The target was a protein from Rhodobacterales that contains a histidine phosphotransferase ChpT C-terminal domain; the sequence used may cover only one domain.

Target sequence: MGQAPLSPGALAQLVGSRICHDLISPVGAIGNGLELLAMAGGRTMPGGSAELELISDSVVQANARIRFFRVAFGLAGHEQRLGRSELRGILADLYAGGRVRVDWQVEEDRPRATVQIAFLLVLCLESALARGGQITIRAAGDAGWLLRAEGPVLRIDSALWRMLAPDGAPATMDLRAGDVHFALARDRMRDLGLDLHATKDTEGMTLTF

The starting design was a 68-residue minibinder: MDNVDLNSMSDEELEKLFTEEFEKEQEDLDEEVFQAIINVLVKDQKEYKLSYKKVKFFFFILKSIFKN

The site on the target was mostly helical. One stretch ran from Ala12 to Val27, exposing small residues such as Gly16 and Cys20 among the hydrophobic Ile19, Leu23 and Ile24. Beside it lay Ile66, Phe69, Arg70 and Phe73, followed by a loop. The binder faced this surface with its second and third helices and its C-terminal tail. All structures and binding effects described here were computed, not measured. Each round was built on the parent, the best design up to that point.

Round 1 combined p.Ser64Gly, p.Ile65Thr and p.Phe66Ala, and against the parent it likely lost on binding by a wide margin. In the parent's third helix, Ser64 had hydrogen-bonded to target Arg70, Ile65 had lain against Ile19, Phe69, Arg70 and Phe73, and Phe66 had covered Val15 and Leu75. The variant could not be placed reliably. Losing a hydroxyl and much hydrophobic surface together was a plausible cause, though no single edit could be blamed.

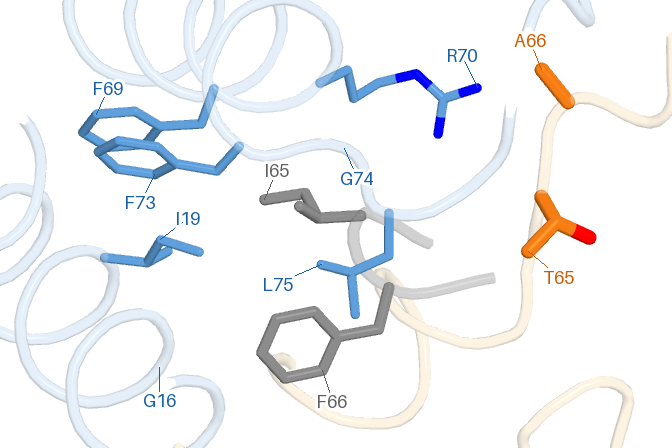
Edits p.Ile65Thr and p.Phe66Ala overlaid on the parent's pose near target Ile19, Phe73 and Leu75, with old side chains gray, new ones orange and target residues blue. Only one of the repeated predictions is pictured each time, with dashes for its possible hydrogen bonds; the text counts only contacts that most of the models share.

Following p.Tyr48Asp in round 2, the binder was predicted to bind much more weakly. Tyr48, on the second helix, had rested on target Ile24, and the variant had no dependable bound structure. A short, charged aspartate was probably a poor substitute for an aromatic ring over that nonpolar residue.

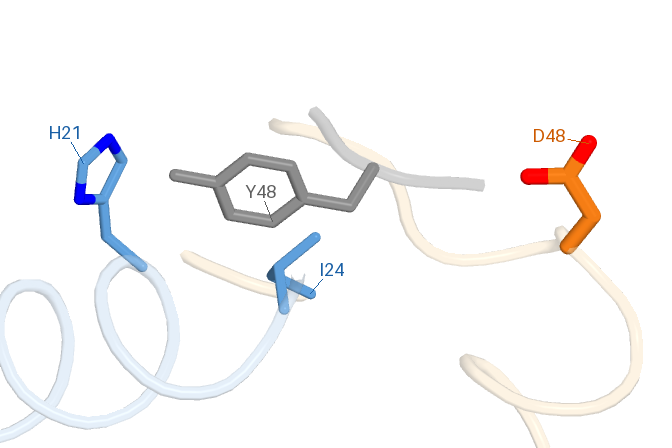
Edit p.Tyr48Asp overlaid on the parent's pose, with target His21 and Ile24.

When round 3 introduced p.Val40Ile, p.Phe57Tyr and p.Asn68Gln, the computed verdict was severe impairment. Val40 on the second helix had met target Gln13 and Gly16, and Phe57 on the third had met Val27. The terminal Asn68 had touched Arg70 and Glu79 and made a backbone hydrogen bond with Ala76. Each replacement was slightly larger, so crowding was possible, but the variant's position was too uncertain to show where.

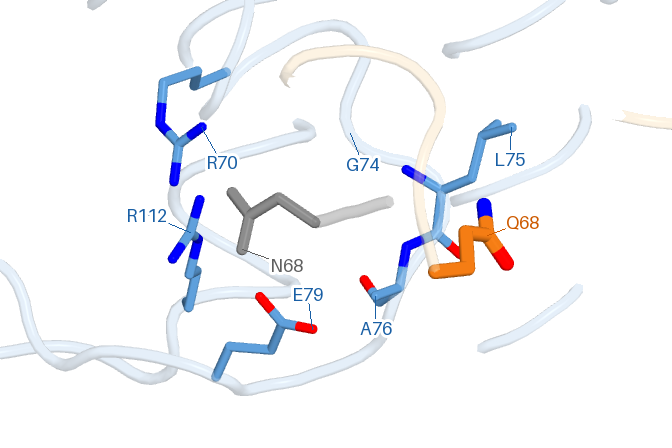
Edit p.Asn68Gln overlaid on the parent's pose, with target Arg70, Ala76 and Glu79.

With p.Lys43Glu, p.Leu50Gln and p.Ile65Leu in place in round 4, the binder was expected to bind far worse. Lys43 on the second helix had only grazed target Ser17, and Leu50 in the following loop had only grazed Ile24, whereas Ile65 was central to the interface. No trustworthy complex emerged, leaving the charge reversal, the added polarity and the altered branching at position 65 all as candidate causes.

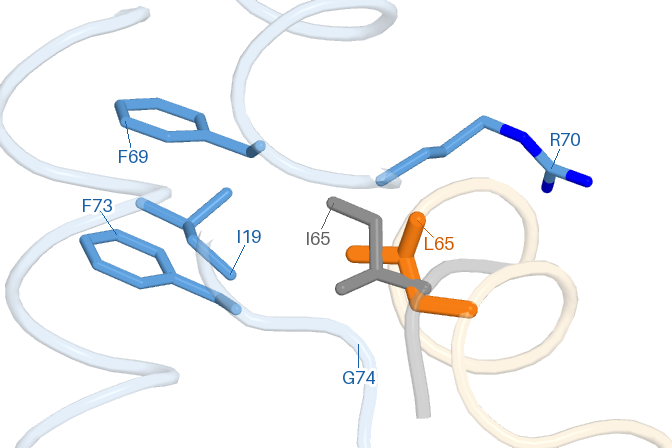
Edit p.Ile65Leu overlaid on the parent's pose, with target Ile19, Phe69 and Phe73.

Round 5 tested p.Ile65Ser alone, which sharply weakened predicted affinity. The packing of Ile65 against target Ile19, Phe69, Arg70 and Phe73 gave way to no well-defined binding mode. Serine was presumably too small and polar for this largely hydrophobic pocket.

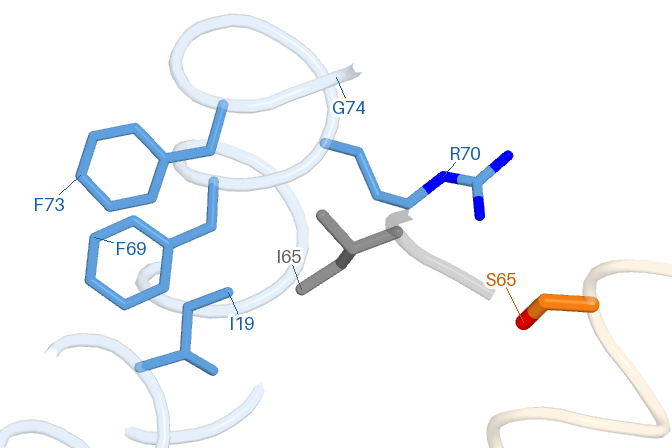
Edit p.Ile65Ser overlaid on the parent's pose, with target Ile19, Phe69, Arg70 and Phe73.

The computed binding call for p.Ile61Lys in round 6 was a large loss. Ile61, a turn before position 65 on the third helix, had leaned on target Ile66, and the lysine variant found no convincing placement. Burying a charge among nonpolar side chains is costly, which probably explained the result.

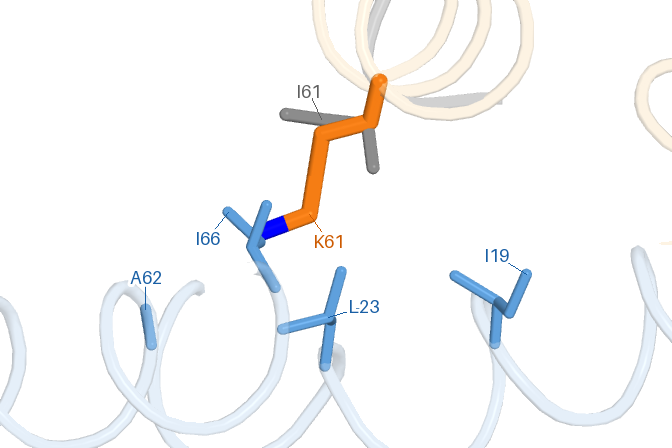
Edit p.Ile61Lys overlaid on the parent's pose, with target Ile19, Leu23 and Ile66.

Round 7 combined p.Asn39Asp, p.Phe58Arg and p.Ser64Lys, and against the parent it likely lost heavily on binding. Asn39 on the second helix had touched target Gln13, Phe58 on the third had spanned Cys20, Leu23, Ile24 and Val27, and Ser64 had bonded to Arg70. The new complex was unresolved. An arginine on a hydrophobic patch and a lysine beside the positive Arg70 both looked unfavorable, but their effects could not be separated.

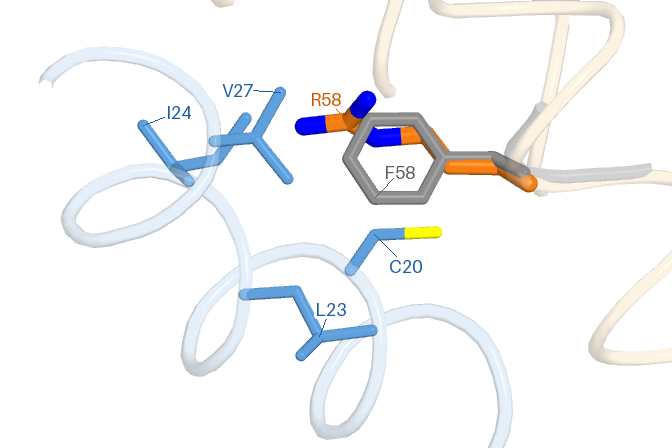
Edit p.Phe58Arg overlaid on the parent's pose, with target Cys20, Leu23, Ile24 and Val27.

Following p.Phe57Leu in round 8, the binder was modelled as binding far more weakly. Phe57 had contacted target Val27, and with leucine there the binder could not be positioned with confidence. That modest contact did not fully explain so large a drop; the ring may have supplied reach or supported the binder's own fold.

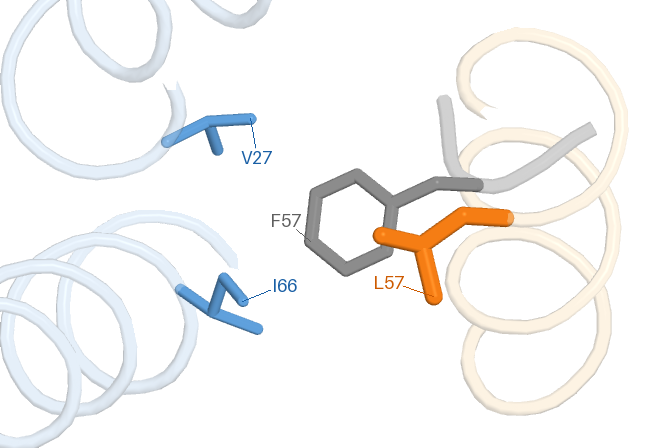
Edit p.Phe57Leu overlaid on the parent's pose, with target Val27 and Ile66.

When round 9 introduced p.Ile65Trp, the predicted verdict was strong impairment. Isoleucine had fitted among target Ile19, Phe69, Arg70 and Phe73, but tryptophan gave no credible arrangement. Taken with the serine result, this suggested a pocket that needed a nonpolar side chain yet had little room for a bulky ring.

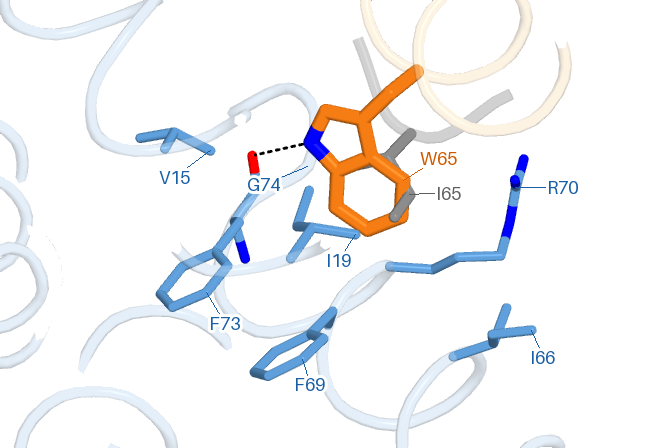
Edit p.Ile65Trp, with target Ile19, Phe69, Arg70 and Phe73.

With p.Val33Asp in place in round 10, the binder was predicted to bind better, and this variant became the parent. Val33 on the second helix had made no consistent target contact, and Asp33 merely brushed Ala12. Elsewhere, binder Asn39 gained a hydrogen bond to target Gln13, Val40 reached Ser17 and Phe66 reached Ala12. The benefit therefore seemed indirect, perhaps a small reseating of the helices once a polar residue occupied the rim.

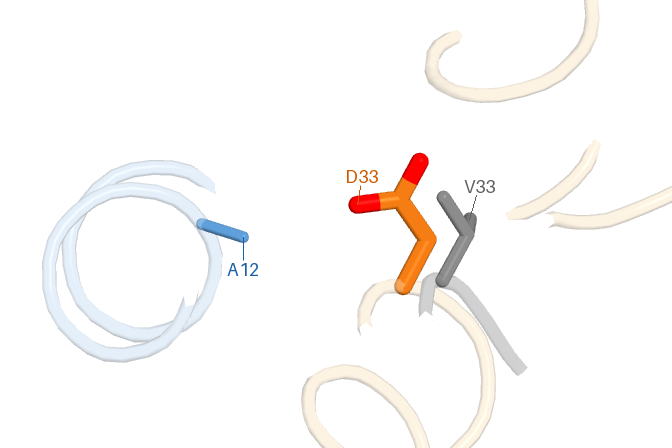
Edit p.Val33Asp, with target Ala12.

Round 11 tested p.Ala36Gly, which greatly weakened predicted affinity. Ala36 on the second helix had sat against target Ala12 and Gln13. Glycine kept only a glancing contact with Gln13, and binder Val40 lost its contact with Ser17. The methyl group probably filled a tight gap, and glycine's flexibility may also have loosened the helix.

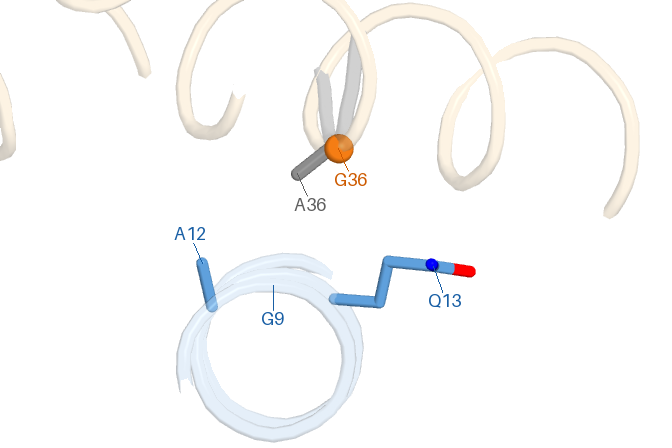
Edit p.Ala36Gly, with target Gly9, Ala12 and Gln13.

For p.Asp33Met, p.Ser64Leu and p.Phe66Trp in round 12, the computed binding call was a large loss. In the parent, Asp33 had skimmed target Ala12, Ser64 had hydrogen-bonded to Arg70, and Phe66 had lain on Ala12 and Val15. The variant's placement was unreliable. It gave up the recently added aspartate and the serine hydroxyl while enlarging an interface ring, and any of these could have mattered.

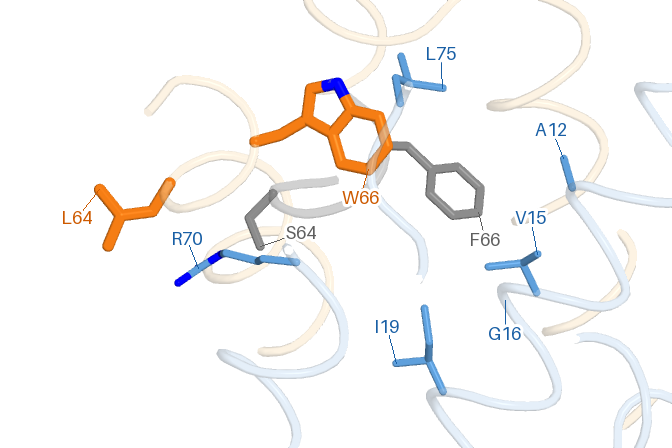
Edits p.Phe66Trp and p.Ser64Leu overlaid on the parent's pose, with target Ala12, Val15 and Arg70.

Round 13 combined p.Leu62Ala, p.Phe66Leu and p.Lys67Leu, and against the parent it likely lost badly on binding. On the third helix, Leu62 had covered target Gly16, Ile19 and Cys20, Phe66 had covered Ala12 and Val15, and Lys67 had had no regular partner. No secure bound structure resulted. Shrinking two packing residues may have hollowed the interface, though neither change was tested alone.

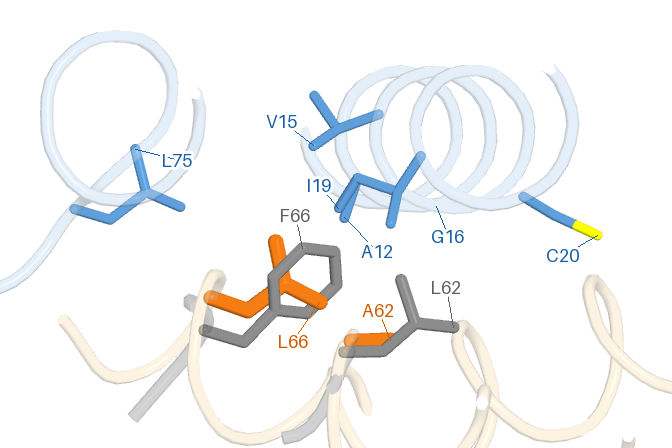
Edits p.Phe66Leu and p.Leu62Ala, with target Ala12, Val15, Gly16, Ile19 and Cys20.

Following p.Val40Ala, p.Asp44Ser and p.Ile65Val in round 14, the binder was predicted to bind more strongly, and all three edits joined Asp33 in the new parent. On the second helix, Ala40 kept target Gly16 but gave up Gln13 and Ser17, while Ser44 settled against Cys20, which Asp44 had scarcely reached. Val65 retained Ile19 and Phe73, and met Phe69 in place of Arg70.

Elsewhere, binder Tyr48 gained target His21, Ile61 gained Leu23, and Asn68 hydrogen-bonded to the Arg70 backbone. The Asn39 bond to Gln13 and the Leu62 contact with Cys20 disappeared. Smaller side chains may have let the helices sit closer to the target, but the credit belonged to the set as a whole.

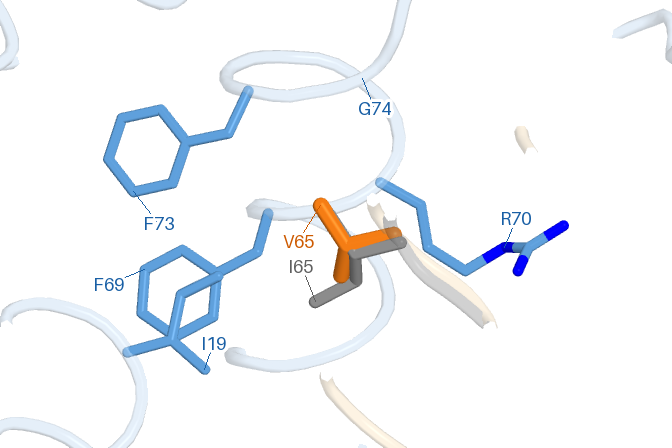
Edit p.Ile65Val, with target Ile19, Phe69, Arg70 and Phe73.

When round 15 introduced p.Phe58Leu, the computed verdict was essentially no change, and the parent was kept. Leucine preserved the contacts with target Cys20 and Leu23 but not those with Ile24 and Val27. Backbone hydrogen bonds linking binder Ser64 and Asn68 to Arg70 also vanished. Hydrophobic cover of Cys20 and Leu23 was apparently enough, although the contacts did not explain why those losses cost so little.

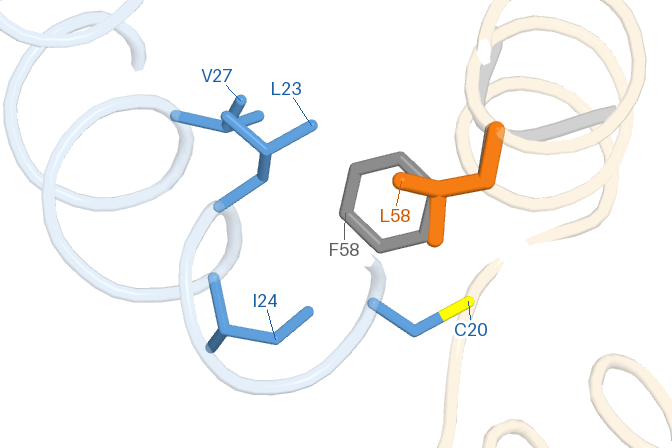
Edit p.Phe58Leu, with target Cys20, Leu23, Ile24 and Val27.

With p.Ile61Val in place in round 16, the binder was expected to bind about the same, and the edit was not carried forward. Valine touched target Leu23 and Ile66 just as isoleucine had. Read alongside the earlier lysine, this suggested that nonpolar character mattered more here than one extra carbon.

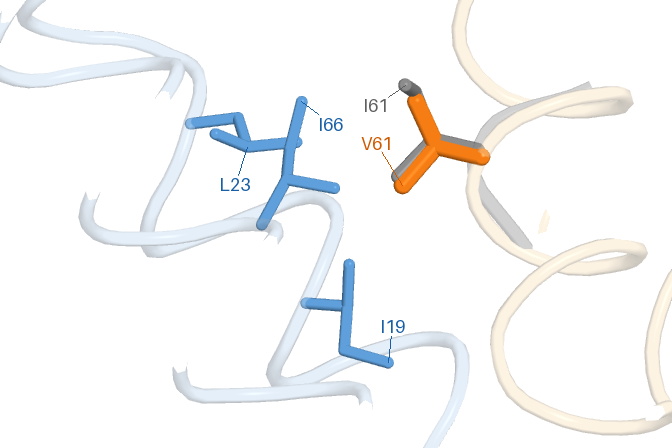
Edit p.Ile61Val, with target Ile19, Leu23 and Ile66.

Round 17 tested p.Leu41Phe, which greatly weakened predicted affinity. Leu41 on the second helix had only just reached target Cys20. Phenylalanine made fuller contact there, but binder Ala36 lost its packing on Gln13. The larger ring may have wedged the helix away from the target or disturbed the binder's core, outweighing the local gain.

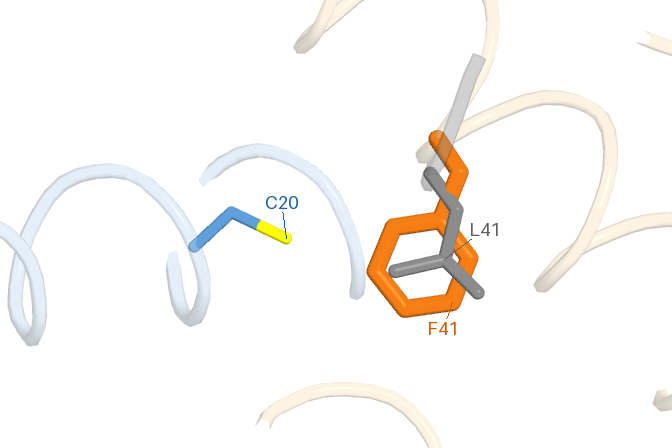
Edit p.Leu41Phe, with target Cys20.

The best design overall was the round 14 variant, carrying p.Val33Asp, p.Val40Ala, p.Asp44Ser and p.Ile65Val. Its predicted binding was far better than that of the starting design, and its interface was modelled with confidence.

Final sequence: MDNVDLNSMSDEELEKLFTEEFEKEQEDLDEEDFQAIINALVKSQKEYKLSYKKVKFFFFILKSVFKN

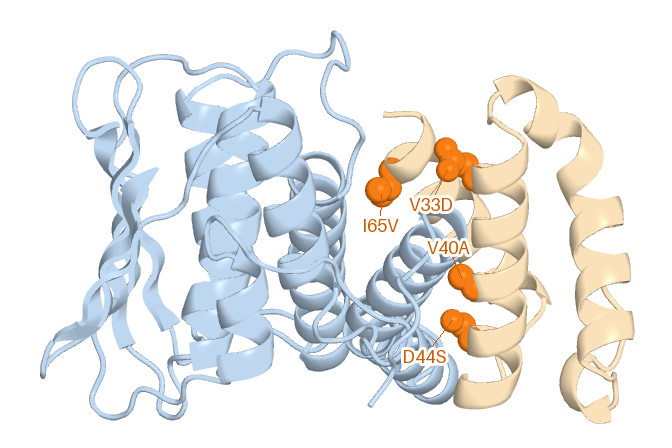
The whole final complex, with the target pale blue, the binder pale orange and side chains that differ from the start as orange spheres.

The predictions favored a hydrophobic face on the binder's third helix. Position 65 suited a compact, branched side chain against target Ile19, Phe69 and Phe73. Position 61 accepted isoleucine or valine against Leu23 and Ile66, and position 58 accepted phenylalanine or leucine over Cys20 and Leu23. Phe57 was preferred over leucine at target Val27. Binder Leu62 and Phe66 completed this face, while Ser64 and Asn68 hydrogen-bonded to target Arg70, with Asn68 also bonding to His78 and Arg112. These residues were only ever changed in combinations, so the case for keeping them was less direct.

On the second helix, the predictions favored small side chains facing the target: Ala36 against Ala12 and Gln13 and, as part of a set with Val65, Ala40 against Gly16 and Ser44 against Cys20. They also favored aspartate at rim position 33 and the Tyr48 ring over target His21 and Ile24. The changes to avoid were charge at binder positions 48 and 61 and probably 58, a small polar residue or a bulky ring at 65, glycine at 36, and added bulk at 41.